The target is an ASCH domain-containing protein from Candidatus Bathyarchaeota archaeon.

Target sequence: MTEENYAFILLCDEKWWNKLCEHNRKNQNKTHSFVRRNLRGPLKAEKLLFYVKSPVKQIRGTADFVERVAGDSEKLWRKYGSETCLENFKEYQGFLHGSEKATFVRFKNFRELENPIPAKTMKKVLGVLKVPRGGKYINRETTEQLAV

Starting minibinder: SEREFYRLLKKIADTIGREAAKEIYNALFHEPETDDSSDDDDSVLRELKSALEKVKDKLSPEDKRELRRLLEKIFRENFPGDEEMIRKIVSILQ

In silico complex, binder last:
């Protein structure tokens, strides 16, 4: 879309990251979803970068952003639940803490990086002391400097 | 700029209290260590509103305007497309 919003760094925990990797290996579906409780995350980007939080502290993967959809949690599960690494509706409801609303960040062409990017390198390239908890947009130039 | 934000947090620490500044910083940057934690946008909003409520009446009008400006910038860079939330956060500093 725009050069300023070329990529979005999504922060995720290692447990979710491992489930995504496993889900990608097992399923024949090329589209995945990252679920969030609130209407947030990237609205528009071309790429997602997956930063796996402590103790890993690395960007370990990339994907192509498809869209952000938000709405009724049950309707979204019926439509996109198979794109998640959540095994059933009960797990999904537990993840949402009973919220009636959900946000799905859909992506495709998920790829694990051969050479993960350490947090120290990421912070240096971004020019930041720390990435905010909610994630961060980065432009195309910065994305290319990360060699992703 | 991130440097401007840290400078203002230091001033808040010196004039109001170290805990107040720490709470604002942690709402934006603290990574919880448990993998059960749904450290999400809801946590950021809730924690930040709580921290801002504690300082809003102790800030000079000038410092309030500067904090509002810096928070707006941070939120637009990190929570794009949620202008209503940005407005709610900054309205605490009116």
């Amino acid at each position: 879309m725009t050069e300023e919003n070329y990529a979005f760094i999504l922060l995720c925990d290692e447990k979710w990251w491992n489930k995504l990797c496993e889900h990608n290996r097992k399923n024949q579906n090329k589209t995945h979803s990252f679920v969030r409780r609130n209407l947030r995350g990237p609205l528009k980007a071309e790429k997602l970068l997956f930063y796996v939080k402590s103790p890993v502290k690395q960007i370990r993967g990339t994907a192509d952003f498809v869209e952000r959809v938000a709405g009724d949690s049950e309707k979204l599960w019926r439509k996109y639940g198979s794109e998640t690494c959540l095994e059933n509706f009960k797990e999904y409801q537990g993840f949402l803490h009973g919220s009636e609303k959900a946000t799905f960040v859909r992506f495709k062409n998920f790829r694990e990086l051969e050479n993960p990017i350490p947090a120290k390198t990421m912070k240096k390239v971004l020019g930041v002391l720390k990435v905010p908890r909610g994630g961060k947009y980065i432009n195309r130039e910065t994305t290319e400097q990360l060699a992703v | 700029s991130e440097r401007e934000f840290y400078r203002l947090l230091k001033k808040i620490a010196d004039t109001i209290g170290r805990e107040a500044a720490k709470e604002i910083y942690n709402a934006l940057f603290h990574e919880p260590e448990t993998d059960d934690s749904s450290d999400d946008d809801d946590s950021v909003l809730r924690e930040l509103k709580s921290a801002l409520e504690k300082v809003k009446d102790k800030l000079s009008p000038e410092d309030k305007r500067e904090l509002r400006r810096l928070l707006e910038k941070i939120f637009r860079e990190n929570f794009p497309g949620d202008e209503e939330m940005i407005r709610k956060i900054v309205s605490i500093l009116q």

Nothing here was measured in the lab: the structures and all effects on binding are a model's predictions.

What happens with p.Glu2Gln? In the binder's first helix, Glu2 rests against target Leu129 and hydrogen bonds to its backbone.

Result: The predicted chance of binding is about the same, so the starting design remains the baseline, the best so far. Gln2 rests on target Val128 and bonds to the backbones of Leu129 and Lys130. A neutral amide can evidently stand in for the acid.

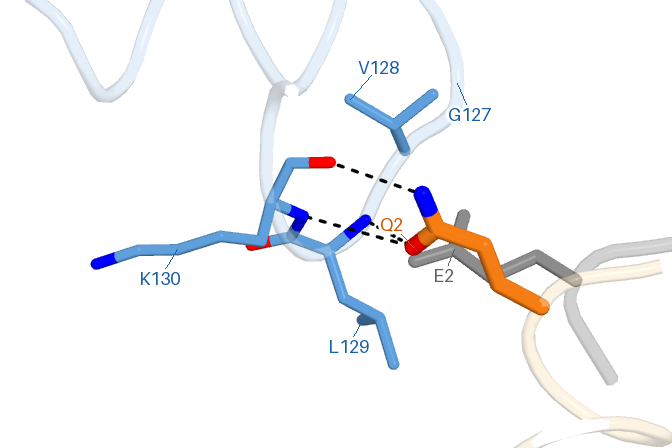
Binder swap p.Glu2Gln by target Gly127 to Lys130, with the old side chain gray, the new one orange and target residues blue. Only one of the repeated predictions is pictured each time, with dashes for its possible hydrogen bonds; only those that persist from model to model count as bonds in the text.

What does p.Asp82Leu do? Asp82, in a binder loop, only grazes target Leu39 and Arg40.

Result: The model sees no real difference, and the baseline stands. Leu82 packs against target Arg40 while binder Met85 stops doing so, perhaps just trading one greasy contact for another.

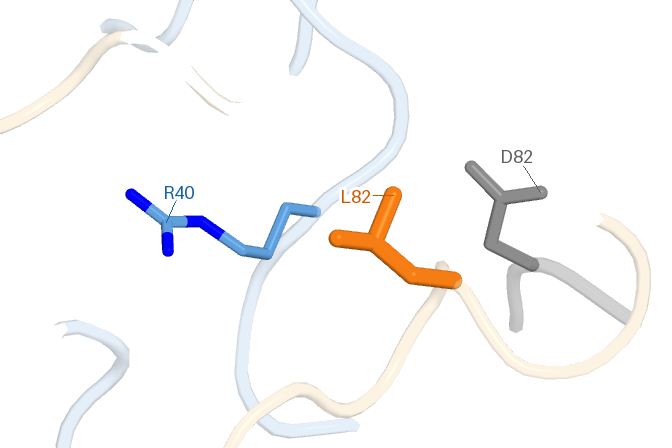
Swap p.Asp82Leu near target Arg40, with the old binder laid onto the new pose.

How does p.Glu47Tyr fare? From the binder's third helix, Glu47 forms a salt bridge with target Arg133.

Result: This variant is far less likely to bind, by the model, which cannot place it reliably on the target. Tyrosine is bulkier and uncharged, so the loss of the salt bridge is a plausible cause.

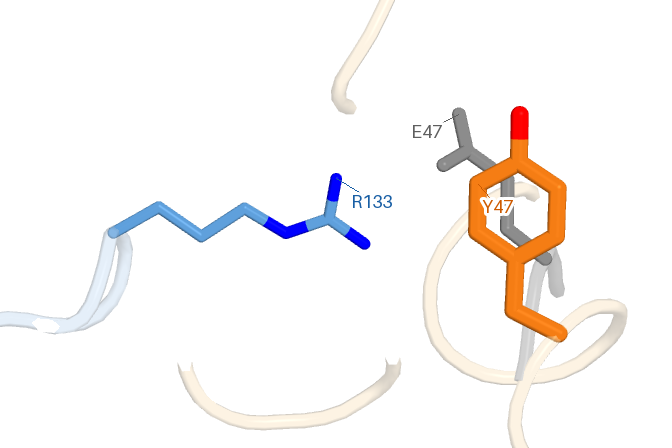
Swap p.Glu47Tyr with target Arg133.

And p.Val44Trp, one turn back along that helix? Binder Val44 leans on target Arg133.

Result: Predicted binding holds about level, and valine stays. Trp44 spreads across target Arg40, Arg133 and Gly134, but binder Asp41 loses its salt bridge to that Arg40. There seems to be room for a large ring, with no net reward.

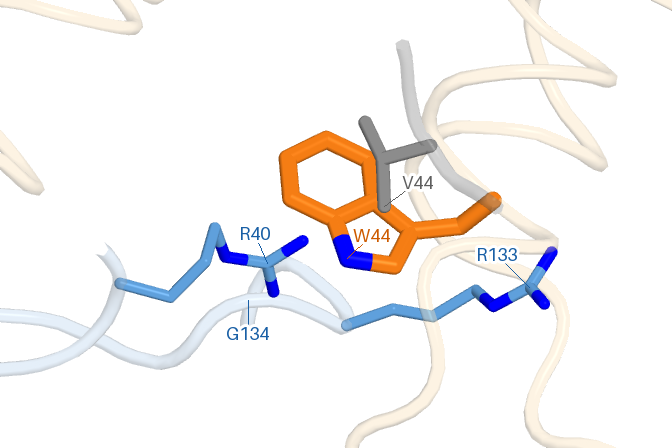
Swap p.Val44Trp with target Arg40, Arg133 and Gly134.

What about p.Phe29Leu? Phe29, in the loop after the binder's second helix, lies against target Lys130 and Pro132.

Result: The modelled likelihood of binding falls sharply, and no trustworthy pose emerges. Aromatic rings pack well against proline and the carbon stretch of lysine, and the smaller, branched leucine probably cannot cover the same surface.

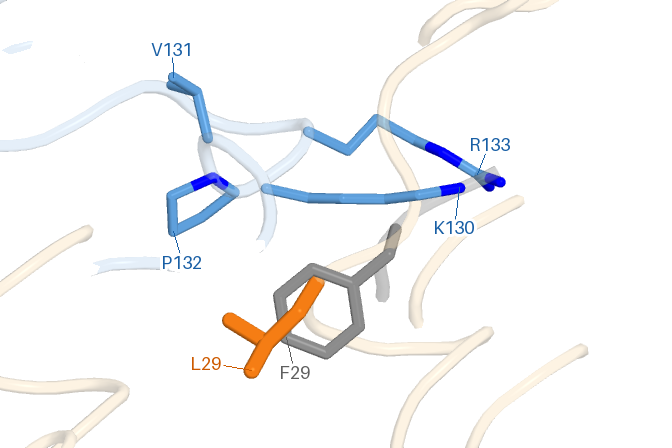
Swap p.Phe29Leu with target Lys130 to Arg133.

Where does p.Ala27Tyr lead? Ala27, in the binder's second helix, hydrogen bonds to target Arg133 through its own backbone.

Result: Binding becomes less likely in the model, with the pose left uncertain. Tyrosine has the same backbone to offer, so its bulk is the suspect, perhaps crowding the approach to the arginine.

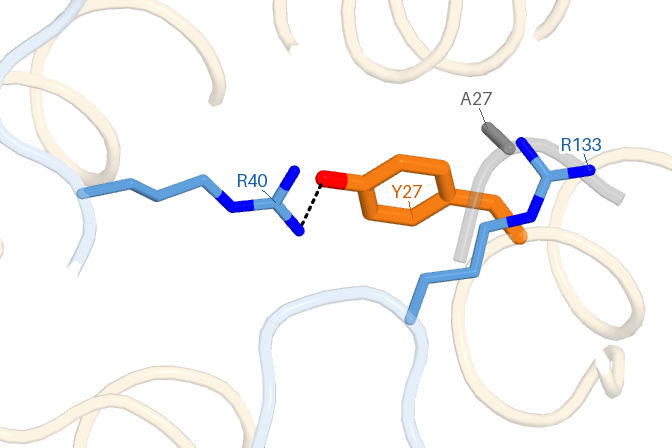
Swap p.Ala27Tyr with target Arg40 and Arg133.

What does p.Glu47Asn bring? This returns to the binder glutamate that pairs with target Arg133.

Result: The model rates it less likely to bind and again settles on no dependable pose. The drop is smaller than with tyrosine, but both replacements suffer, which suggests that the negative charge, and possibly glutamate's reach, matters here.

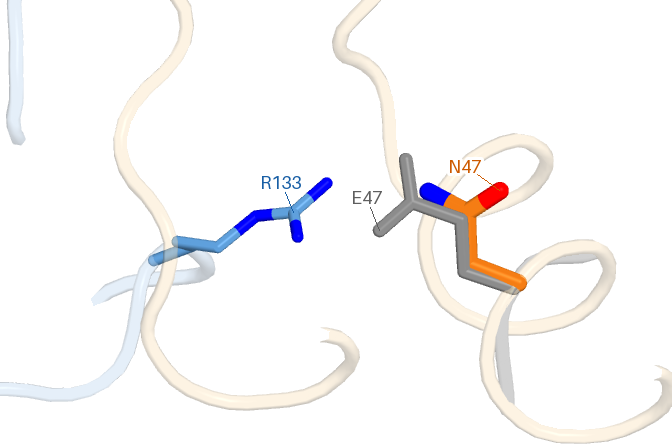
Swap p.Glu47Asn by target Arg133, with the variant laid onto the earlier design's pose.

What comes of p.Glu77Asn? Glu77, in the binder's fourth helix, makes only glancing contact with target Lys136 and Tyr137.

Result: The design is far more likely to bind, by the model, and becomes the baseline. Asn77 hydrogen bonds to target Lys136, packs against Tyr137 and bonds to that tyrosine's backbone through both its side chain and its own backbone. A short amide that can donate as well as accept hydrogen bonds seems well suited to this strand. Elsewhere, binder Tyr25 and Asn26 engage target Lys130, and binder His30 pairs backbones with target Val131, though binder Asn78 leaves target Pro132.

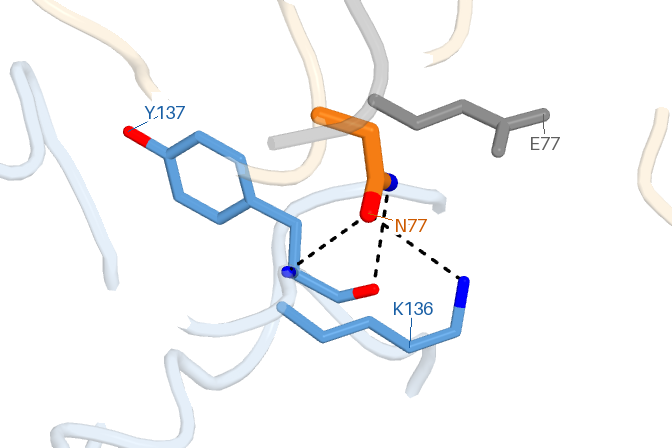
Swap p.Glu77Asn with target Lys136 and Tyr137.

How does the new baseline respond to p.Asp40Ser? Asp40, in the binder's long acidic loop, forms a salt bridge with target Arg37.

Result: Its predicted chance of binding drops, so aspartate stays. Ser40 merely brushes target Arg133, and binder Asp39 loses its own salt bridge to that arginine. The charge probably helps hold this loop against the basic surface.

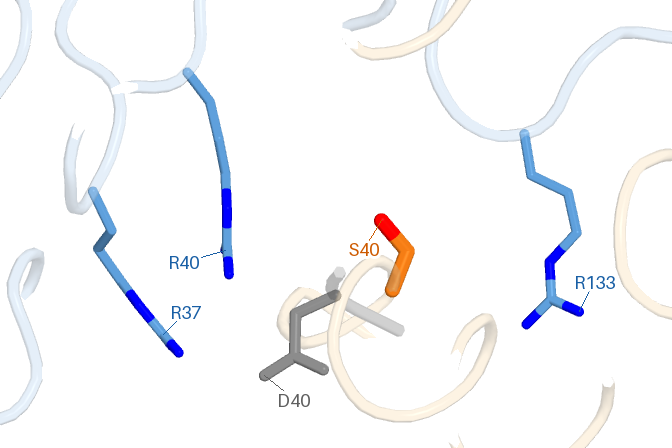
Swap p.Asp40Ser with target Arg37, Arg40 and Arg133.

What about p.Ser37Arg, in the same loop? Binder Ser37 has no consistent contact with the target in this baseline.

Result: By the model, binding is about as likely as before, and the swap is not kept. The new arginine just skims target His97, apparently too peripheral for its size or charge to count.

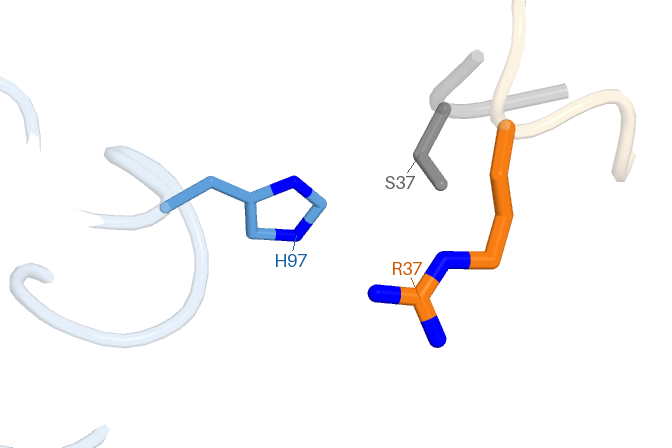
Swap p.Ser37Arg near target His97.

What does p.Asp41Ser do? At the start of the binder's third helix, Asp41 packs against target Arg40 and forms a salt bridge with it.

Result: The model finds this design more likely to bind, and it takes over as the baseline, still carrying Asn77. Ser41 hydrogen bonds through its backbone to target Asn38, while binder Glu31 gains contacts with target Lys53 and Ser54. The salt bridge goes, as do some contacts from binder residues 78 to 80. A small, neutral residue may let the preceding loop settle more favorably.

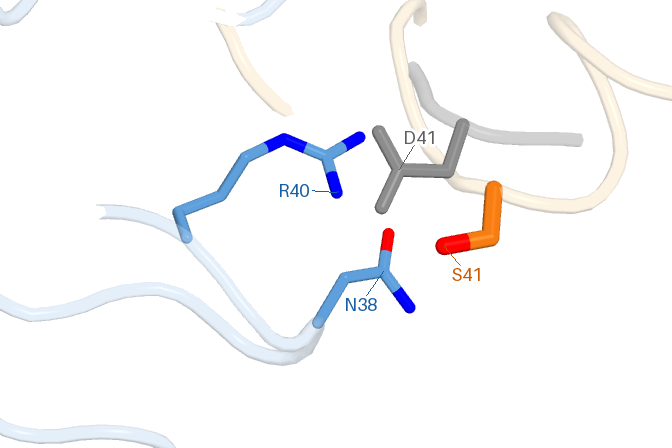
Swap p.Asp41Ser with target Asn38 and Arg40.

How does p.Thr34Val play out? Thr34, in that binder loop, hydrogen bonds through its backbone to target Lys53.

Result: Binding is much less likely, according to the model, so threonine stays. Val34 hardly reaches target Lys53, and binder Glu31 loses its hold on target Lys53 and Ser54. Valine has nearly the same shape but no hydroxyl, which suggests that this group helps set the loop's conformation.

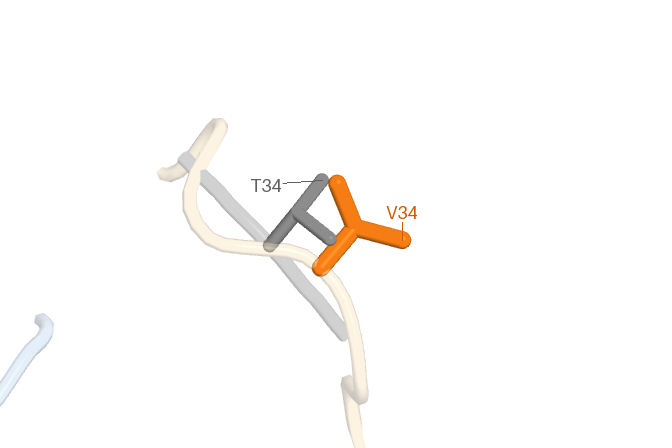
Swap p.Thr34Val, with no target residue close enough to be drawn.

What happens with p.Pro80Ile? Pro80, in the loop after the binder's fourth helix, nestles among target Phe8, Gly41, Pro42, Leu43 and Tyr137, and its backbone bonds to target Arg68.

Result: The computed chance of binding takes a large fall, and the baseline stands. Ile80 keeps most of the packing and pairs backbones with target Gly41, but misses Phe8 and Arg68. Farther off, binder Tyr25 lets go of target Leu129 and Lys130. Proline's compact, rigid ring probably fits this hydrophobic patch in a way that greasiness alone cannot match.

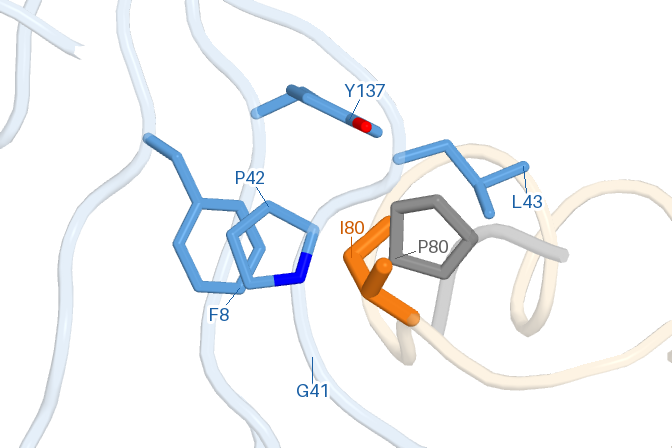
Swap p.Pro80Ile with target Phe8, Gly41, Pro42, Leu43 and Tyr137.

And p.Tyr6Trp? Tyr6, in the binder's first helix, sits against target Leu129.

Result: This one is less likely to bind, by the model, and is set aside. Trp6 touches the same leucine, while the distant salt bridge between binder Asp39 and target Arg133 disappears. The local contacts do not explain the decline.

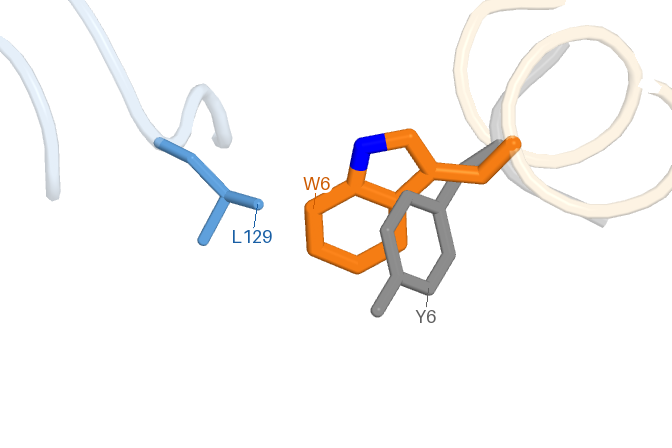
Swap p.Tyr6Trp with target Leu129.

What follows from p.Val44Ala? Binder Val44 still leans on target Arg133 in this baseline.

Result: The prediction shifts to less likely to bind, so valine stays. Ala44 scarcely touches the arginine, and the acidic loop's contacts rearrange, with binder Asp36 losing target Arg36. Since tryptophan was tolerated on the starting design, this position seems to need enough bulk to reach target Arg133.

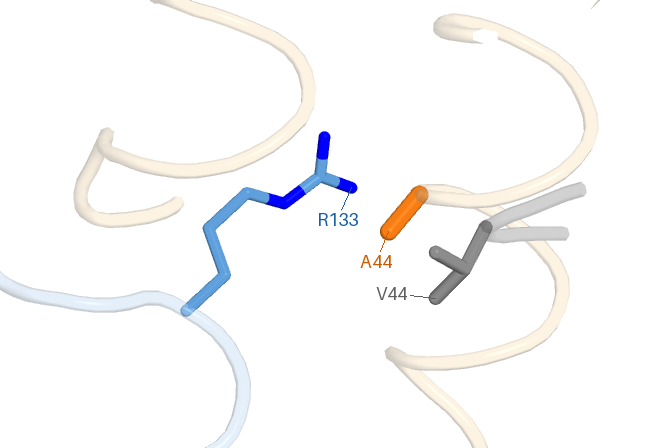
Swap p.Val44Ala with target Arg133.

The best design overall is p.Asp41Ser+p.Glu77Asn. By the model it is far more likely to bind than the starting design, and its interface is predicted with confidence.

Final minibinder: SEREFYRLLKKIADTIGREAAKEIYNALFHEPETDDSSDDSDSVLRELKSALEKVKDKLSPEDKRELRRLLEKIFRNNFPGDEEMIRKIVSILQ

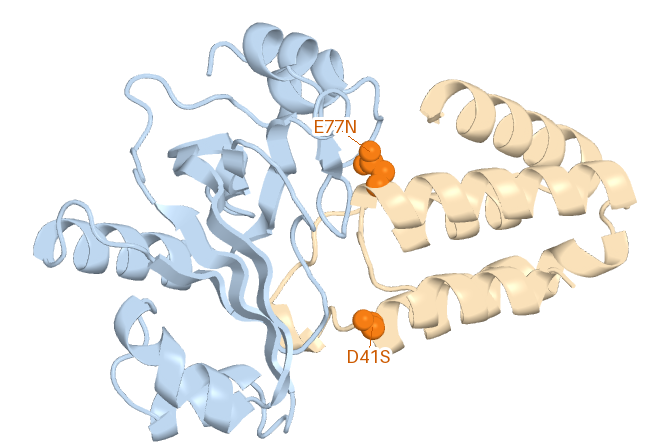
The final complex, with the target pale blue, the binder pale orange and the side chains that differ from the start as orange spheres.

The predictions favor a binder that surrounds target Arg133 and grips the loop leading up to it. On the binder, that means glutamate at 47 for the salt bridge, at least valine's bulk at 44, a small residue at 27 and an aromatic ring at 29 against target Lys130 and Pro132. Tyrosine is preferred to tryptophan at binder position 6, over target Leu129.

Around target Tyr137, the model favors asparagine at binder position 77 to hydrogen bond with the strand, and proline at 80 to fill the neighboring hydrophobic patch. In and beside the binder's acidic loop, it favors threonine at 34, aspartate at 40 facing target Arg37, and serine at 41, so even this basic surface does not reward every acid.

The changes to avoid, by these predictions, are removing the charge at binder positions 40 or 47, adding a large ring at 27, shrinking 44, and putting aliphatic substitutes at 29, 34 or 80. The swaps tried at binder positions 2, 37 and 82, like extra bulk at 44, make little predicted difference.